Redesigning an antibody Fv against a YheE family protein

A helical phenylalanine near the target's C-terminus lay ringed by side chains from both chains of the starting antibody. The target was a YheE family protein from the Terrabacteria group, possibly a single domain of it. All structures and binding outcomes here were computed, and none was checked by experiment.

Target sequence: MIQHFNYKPLYANAQLPGWRLQFFYERQRYEAEYEKDGSIKWLTAPPSNEQKVKEMIHELMLFHVYE

Starting Fv: VH: QVQLQQPGTELVNPGASLKMSCKTSGYEIAAFFMHWVKQTPGQGLEWIGAILSLLGNISYSQKFKGKATLTTDTSSSTAYMQLSSLTSEDSAVYYCARSSYRGLAYWGQGTSVTVSS VL: QIVLTQSPSSLAVSVGEKVTLSCKSSQSVLVSKFDRNGLAWYQQKSGRSPKLLLHWGSSRDSGVPDRFTGSGSGTDFTLTISSVKAEDLAVYYCQQRKGLLVTFGGGTKLEIK

The two are predicted to dock like this:
């Protein structure tokens, strides 16, 4: 389960796309960049169950973006 | 592999309540919206609401506020919808469907509810 | 509430014909932060659950044949089947997911002559 999910704009300039993500998964900390097309670039080593974690990230971003 | 399993049929009396289940496997139930959809014979799909238990969010269609109550039991990986004060207008097939980035990608087979007199 | 109006309500065509199904939204379904339309299409065959065909307006879900294409923007969307097969007999629904509140269109029943 993802815990302490944090997202913020990657750039101060709102014309530049993307978000910086920080979260914990299975007691390990991860960082990634999330683009508006849904692509995910890992800044830390990816989790071993990468595709499952990516799906959870997508759902969290949908929830936060829809507001 | 994601699977959503629903009971096939429910026969209930008018005025009663019904709590129907959607048992899941292959993913962490709390991390995704679970949607509920009504389909009456001769009519289309009607969205009831959705629940994302990780963030404590429950959203209902205005029509179903006070009628439907959505919950999850993470320990059993089961989502529930309770319908209250049943009438013949509640006779329908009810689907659970798991959200994904792409849309409602995974569907249960539906529970056919018949409210008898 | 965003209302989706599908047309026609039903149609019958021969195998190999091209069909275009319409979905019109009462307001924009653009998800501004993603700059993408929150519109999906589902196929439902008799006695079965709906199946996701297209998402984000025009992207095909995995395993969906390329004869199914989506187009449109803003409030006007279409689903095109370039060469209908007998297995395409179904009801087709559009769905908006611009926000947390979801709606479906009324559906278009496609019959094969």
């Amino acid at each position: 389960m993802i815990q302490h999910f944090n997202y913020k704009p990657l750039y101060a300039n709102a014309q530049l796309p993307g978000w910086r993500l920080q979260f914990f998964y299975e007691r390990q900390r991860y960082e990634a960049e999330y683009e508006k097309d849904g692509s995910i670039k890992w800044l830390t080593a990816p989790p071993s169950n990468e595709q499952k974690v990516k799906e959870m990230i997508h759902e969290l971003m949908l929830f936060h973006v829809y507001e | 592999q994601v699977q959503l399993q629903q009971p096939g049929t429910e026969l209930v009396n008018p005025g009663a309540s019904l709590k129907m289940s959607c048992k899941t496997s292959g993913y962490e139930i709390a991390a995704f919206f679970m949607h509920w959809v009504k389909q009456t014979p001769g009519q289309g799909l009607e969205w009831i609401g959705a629940i994302l238990s990780l963030l404590g969010n429950i959203s209902y269609s205005q029509k179903f506020k006070g009628k439907a109550t959505l919950t999850t039991d993470t320990s059993s990986s089961t989502a529930y919808m309770q319908l209250s004060s049943l009438t013949s207008e509640d006779s329908a097939v009810y689907y659970c469907a798991r959200s994904s980035y792409r849309g409602l990608a995974y569907w249960g087979q539906g529970t056919s509810v018949t409210v008898s007199s | 509430q965003i209302v989706l109006t599908q047309s026609p309500s039903s149609l019958a065509v021969s195998v190999g014909e091209k069909v275009t199904l319409s979905c019109k939204s009462s307001q924009s379904v653009l998800v501004s932060k993603f700059d993408r339309n929150g519109l999906a299409w589902y196929q439902q065959k008799s006695g079965r659950s709906p199946k996701l065909l297209l998402h984000w307006g025009s992207s095909r879900d995995s395993g969906v044949p390329d004869r199914f294409t989506g187009s449109g923007s803003g409030t006007d969307f279409t689903l095109t089947i370039s060469s209908v097969k007998a297995e395409d007999l179904a009801v087709y629904y559009c769905q908006q997911r611009k926000g947390l509140l979801v709606t479906f269109g009324g559906g278009t029943k496609l019959e094969i002559k």

H: and L: mark the antibody's heavy and light chains, and residues without a prefix belong to the target. Numbering runs sequentially along each chain, not by an antibody scheme. Each step was made on the running best, initially the starting Fv.

1. H:L55A+H:Y101W altered two contact residues. H:Leu55 had rested against Leu60 and Phe63, while H:Tyr101 had hydrogen-bonded to the Asp37 backbone and lain against Gly38, His58 and Leu62. The change was predicted to be about neutral for binding and was not kept. Alanine retained only Phe63; tryptophan lost the hydrogen bond but covered the same patch, suggesting that the tyrosine hydroxyl was dispensable.

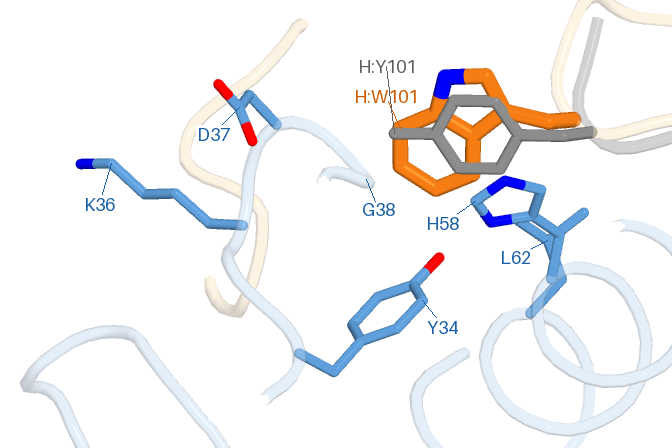
H:Y101W near Asp37, Gly38, His58 and Leu62, with the old side chain gray, the new one orange and target residues blue. Each close-up shows one of several predicted models, with close polar atoms joined by dashes; only those that persist from model to model count as bonds in the text.

2. In H:G26R+H:L54V+H:Y101R+L:K98Q, H:Tyr101 was swapped again, along with H:Leu54, which had touched Met1. H:Gly26 and L:Lys98 had only grazed Lys52 and Tyr66, respectively. Predicted affinity fell steeply from the running best. No reliable complex emerged, so the cause stayed uncertain, though arginine may have replaced the ring beside Leu62 poorly.

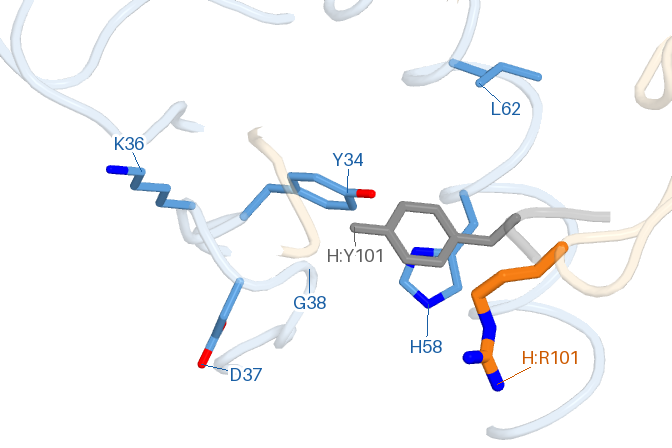
H:Y101R beside Asp37, Gly38, His58 and Leu62.

3. H:S99Y+L:K33F replaced a serine hydrogen-bonded to Glu59 and a lysine lying against Trp19 and Val65. This binder was expected to bind far less avidly than the running best. Its placement on the target was uncertain. Tyrosine may have crowded the serine's small space, but neither swap was tested alone.

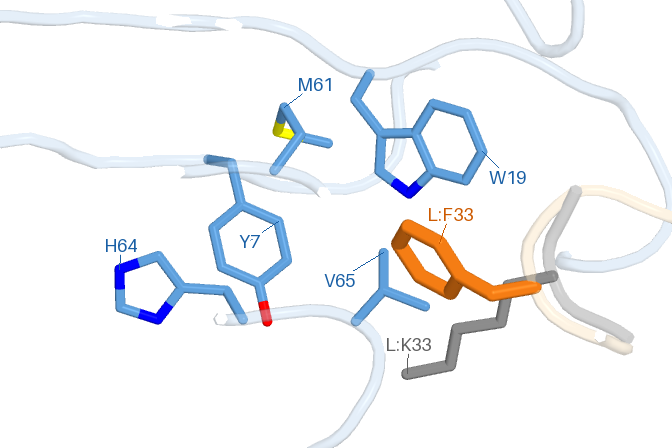
L:K33F beside Trp19 and Val65.

4. H:R98K+H:S99R+L:K33F+L:R36D revisited both positions. It also changed H:Arg98, which had formed a salt bridge with Glu55, and L:Arg36, which had brushed Lys36 and Asp37. The modelled interaction was greatly weakened, with no dependable structure to inspect. As in step 3, a bulky residue at H:99 came with L:Phe33, leaving both under suspicion.

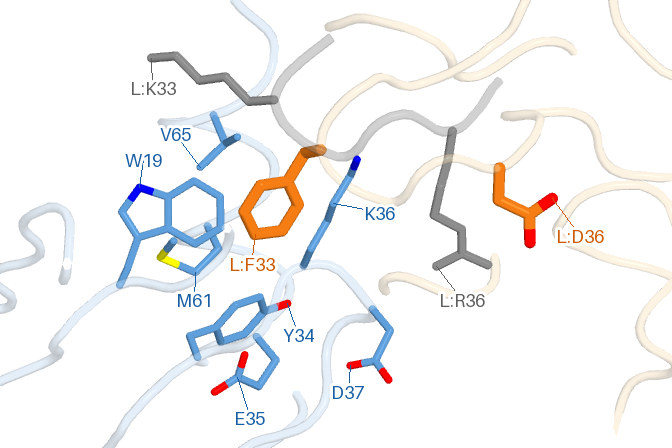
L:K33F and L:R36D near Trp19, Lys36, Asp37 and Val65.

5. H:A31G+H:F32L+H:Y101V+L:G99E changed H:Ala31, which had met Met1 and Met56, and H:Phe32, which had spanned Glu55, Met56 and Glu59. H:Tyr101 lost its ring, and L:Gly99, marginally touching Tyr66, gained a charge. The interface was predicted to bind much worse, and no binding mode could be trusted. Shrinking several side chains at once plausibly removed too much contact surface.

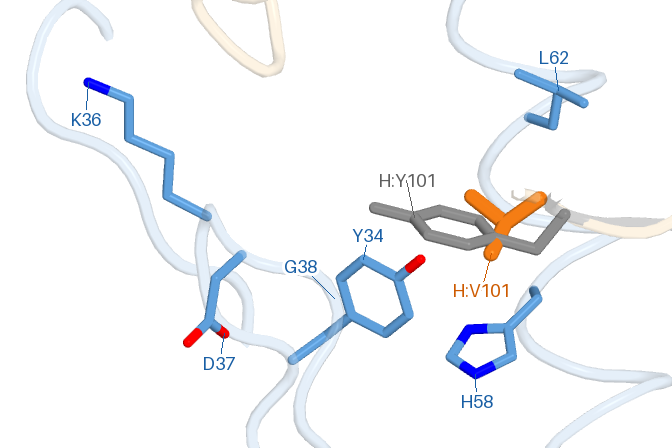
H:Y101V beside Asp37, Gly38, His58 and Leu62.

6. H:E28D+H:A30T+H:L54D+L:K98R centred on Met1. H:Glu28 had touched it and hydrogen-bonded to its backbone, H:Leu54 had leaned on it, and H:Ala30 had skimmed it; L:Lys98 had grazed Tyr66. This form was predicted to grip far less tightly, and its position was unresolved. Aspartate may have been too short at H:28 or too polar at H:54.

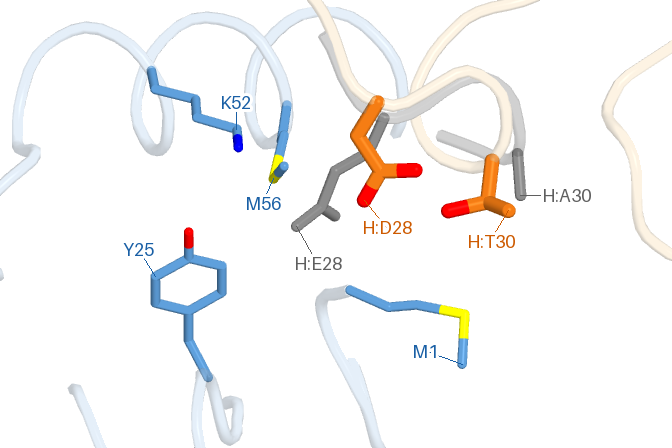
H:E28D and H:A30T near Met1, Lys52 and Met56.

7. H:A31G+H:S99G removed the methyl group against Met1 and Met56 and the hydroxyl bonded to Glu59. The change was predicted to hurt binding. Both glycines made only faint contact, and L:Arg97 lost a hydrogen bond to Tyr66, although H:Glu28 reached Met56. Thinner contact with the methionines may have contributed, but the two swaps could not be separated.

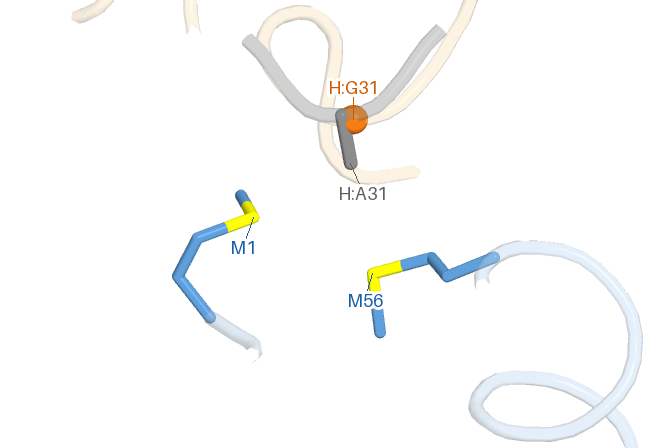
H:A31G beside Met1 and Met56.

8. H:N57V+H:Y101F+L:R97M+L:L100Y removed the H:Tyr101 hydroxyl and reworked the surroundings of Phe63 and Tyr66. H:Asn57 had touched Phe63, L:Leu100 had touched both rings, and L:Arg97 had lain against Tyr66 and hydrogen-bonded to it. Computed affinity declined from the running best. H:Val57 and L:Tyr100 held Phe63, and H:Phe101 kept its patch without the Asp37 bond. However, L:Met97 found no stable partner, L:Tyr100 missed Tyr66, and H:Leu52 left Phe63. Releasing Tyr66 was a likely cost.

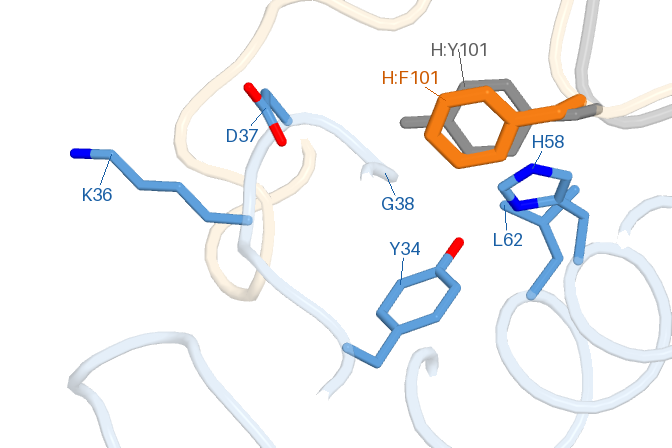
H:Y101F beside Asp37, Gly38, His58 and Leu62.

9. H:L52F+H:N57H+H:Y101F+L:L100W repeated the hydroxyl removal and put rings at three positions that had contacted Phe63, with L:Leu100 also touching Tyr66. This binder was expected to bind more avidly and became the running best. H:Phe52 reached Glu59, Leu60 and Phe63, and H:His57 stayed on Phe63. L:Trp100 covered Phe63, Tyr66 and Glu67 and hydrogen-bonded to the Phe63 backbone. H:Phe101 lay across Asp37, Gly38, His58 and Leu62, while L:Phe34 lost Leu62. Broader rings probably enclosed Phe63 better, although no single swap could take the credit.

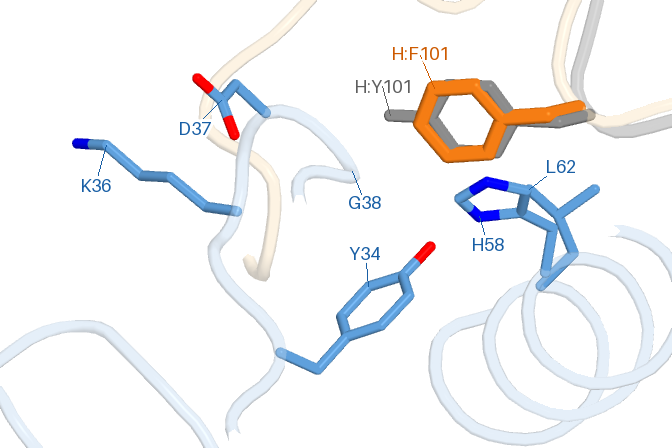
H:Y101F with Tyr34, Asp37, Gly38, His58 and Leu62.

10. In H:F32L+H:F33Y+H:L55K+L:F34Y, H:Phe32 had covered Glu55, Met56 and Glu59, and H:Phe33 had touched Phe63 and Glu59, bonding to the latter through its backbone. H:Leu55 had met Leu60 and Phe63, and L:Phe34 had met Trp19, Tyr34, Lys36, Met61 and Val65. The modelled interaction was weakened. H:Leu32 lost Met56, H:Tyr33 kept its bond but less contact with Glu59, and L:Tyr34 lost Met61; H:Lys55 retained its neighbours. H:Phe101 and L:Trp56 both left Leu62. Gains and losses at Tyr66 were mixed, so reduced hydrophobic contact seemed the likelier cause.

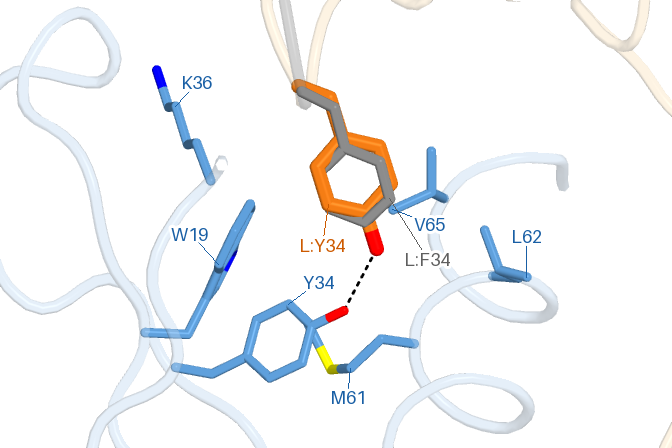
L:F34Y among Trp19, Tyr34, Lys36, Met61 and Val65.

11. H:F33Y+H:L54P+H:S99D+L:G99V changed two partners of Glu59, the leucine on Met1, and a glycine skimming Tyr66 and Glu67. The interface was predicted to bind far worse, with no credible arrangement of the complex. Aspartate could have repelled Glu59, or proline could have distorted CDR-H2.

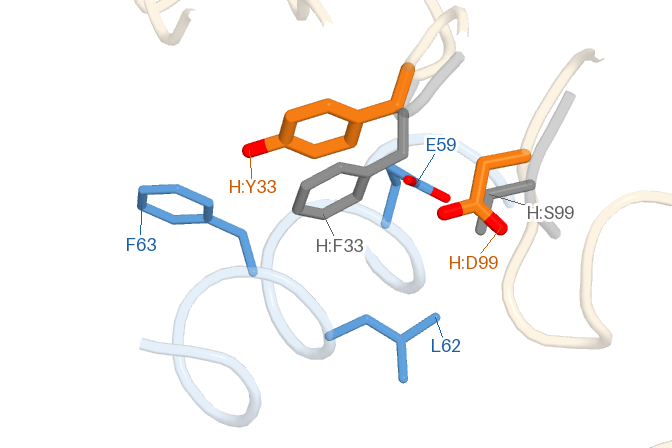
H:F33Y and H:S99D near Glu59, Leu62 and Phe63.

12. H:F32L+H:L54R replaced the ring over Glu55, Met56 and Glu59 and the leucine on Met1. This form was predicted to grip much less tightly. H:Arg54 still touched Met1, and L:Val31 met Tyr66, but H:Leu32 reached only Glu59, against which H:Phe33 no longer rested. Leucine probably covered the helix poorly. The loss exceeded that in step 10, which shared H:F32L, so arginine may have added to it.

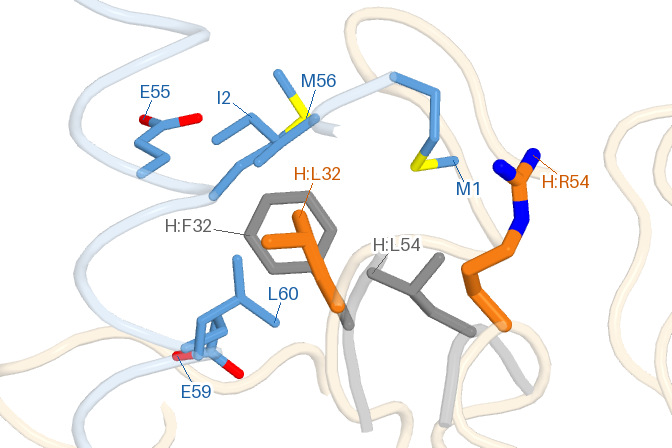
H:F32L and H:L54R near Met1, Glu55, Met56 and Glu59.

13. H:S99G+L:F34M removed the serine's bond to Glu59 and the ring among Trp19, Tyr34, Lys36, Met61 and Val65. The change was predicted to impair binding. Glycine only brushed Glu59, and methionine kept just Lys36 and Val65. Elsewhere, H:Phe101 and L:Trp56 left Leu62 and H:Leu55 left Leu60, though new contacts arose with Leu62, His64 and Tyr66. A flexible chain probably filled the aromatic patch less well than a ring.

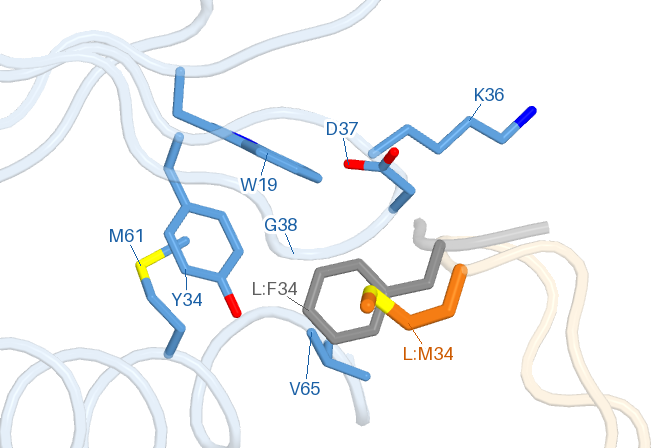
L:F34M among Trp19, Tyr34, Lys36, Met61 and Val65.

14. H:F32H+H:S99Y changed the phenylalanine spanning Glu55, Met56 and Glu59 and the serine bonded to Glu59. Predicted affinity dropped far below the running best. Histidine kept the same neighbours, but tyrosine touched Leu62 instead of bonding to Glu59. H:Phe33 lost contact with Glu59, H:Phe52 lost Leu60, and L:Arg97 lost a bond to Tyr66 as other light-chain residues closed on it. The shifts suggested that bulk at H:99 displaced the helix, consistent with steps 3 and 4.

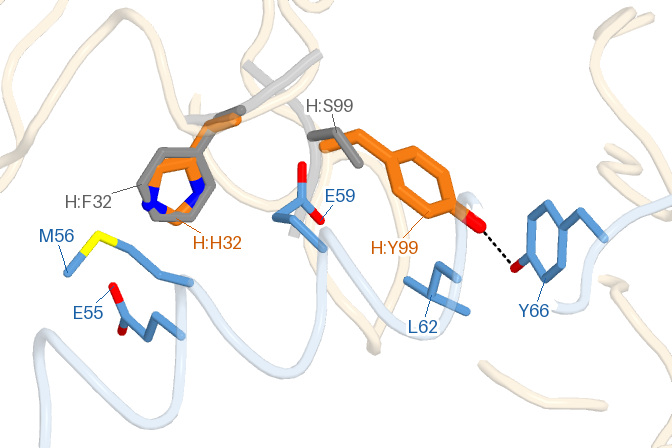
H:F32H and H:S99Y near Glu55, Met56, Glu59 and Leu62.

15. H:L54I+L:D35E involved the leucine on Met1 and an aspartate salt-bridged to Lys36. This binder was expected to bind about as avidly as the running best, which stayed unchanged. Isoleucine held Met1, and glutamate kept the bridge while also lying against Lys36, although H:Phe33 no longer rested on Glu59. Both swaps preserved the original chemistry, which probably explained the tolerance.

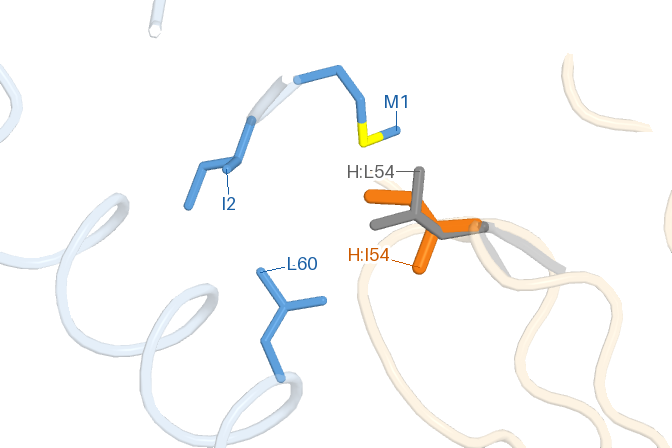
H:L54I beside Met1, Ile2 and Leu60.

16. H:A31S+H:S99G replaced the alanine against Met1 and Met56 and the serine bonded to Glu59. The modelled interaction was strengthened, and this variant became the running best. H:Ser31 touched only Met56, H:Gly99 grazed Glu59, and L:Arg97 no longer lay against Tyr66. These contacts did not explain the gain. Since H:S99G also appeared in steps 7 and 13, its effect seemed to depend on the accompanying swaps.

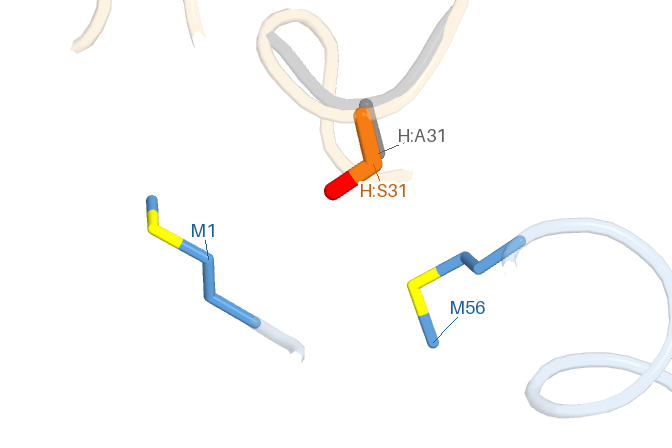
H:A31S beside Met1 and Met56.

17. H:F32G+H:L54Y removed the ring over Glu55, Met56 and Glu59 and enlarged the residue on Met1. The interface was predicted to bind far worse. Glycine scarcely reached Glu59, and H:Phe33 lost contact there too. Tyrosine traded Met1 for a hydrogen bond to the Ile2 backbone, and new contacts appeared at Met56 and Tyr66. These apparently could not make up for uncovering the helix.

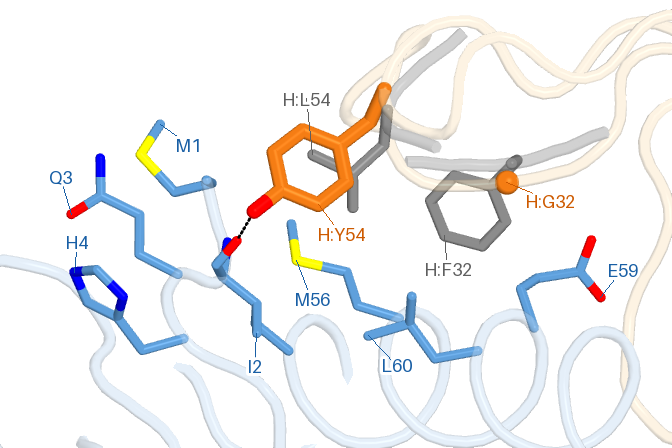
H:L54Y and H:F32G near Met1, Ile2, Met56 and Glu59.

The best design overall came from step 16 and carried H:A31S+H:L52F+H:N57H+H:S99G+H:Y101F+L:L100W. It was predicted to bind far better than the starting Fv, with a confidently modelled interface.

Final Fv: VH: QVQLQQPGTELVNPGASLKMSCKTSGYEIASFFMHWVKQTPGQGLEWIGAIFSLLGHISYSQKFKGKATLTTDTSSSTAYMQLSSLTSEDSAVYYCARGSFRGLAYWGQGTSVTVSS VL: QIVLTQSPSSLAVSVGEKVTLSCKSSQSVLVSKFDRNGLAWYQQKSGRSPKLLLHWGSSRDSGVPDRFTGSGSGTDFTLTISSVKAEDLAVYYCQQRKGWLVTFGGGTKLEIK

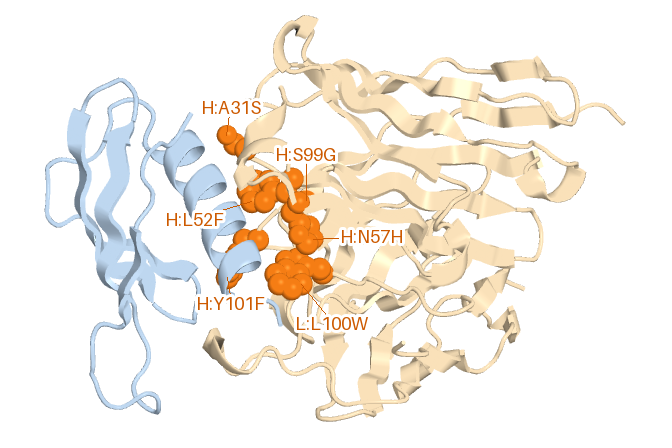
The final complex, with the target pale blue, the binder pale orange and side chains differing from the start as orange spheres.

The predictions favored broad aromatic coverage of the target's helical face. Phe63 was enclosed by rings at H:33, H:52, H:57 and L:100, helped by H:Leu55. Phenylalanine suited H:32 over Glu55, Met56 and Glu59, and L:34 beside Trp19 and Val65; every variant replacing either fared worse, though always alongside other swaps. H:101 accepted different aromatic rings against His58 and Leu62 and did not need a hydroxyl.

Around this core, the favored design kept leucine at H:54 on Met1, with isoleucine tolerated, and small residues at H:31 and H:99. Its polar anchors included H:Glu28 to the Met1 backbone, H:Arg98 to Glu55, L:Asp35 to Lys36 and L:Arg97 to Tyr66. The predictions argued against bulk or charge at H:99, shrinking H:32, non-aromatic residues at H:101, polar residues or proline at H:54, and giving up Tyr66.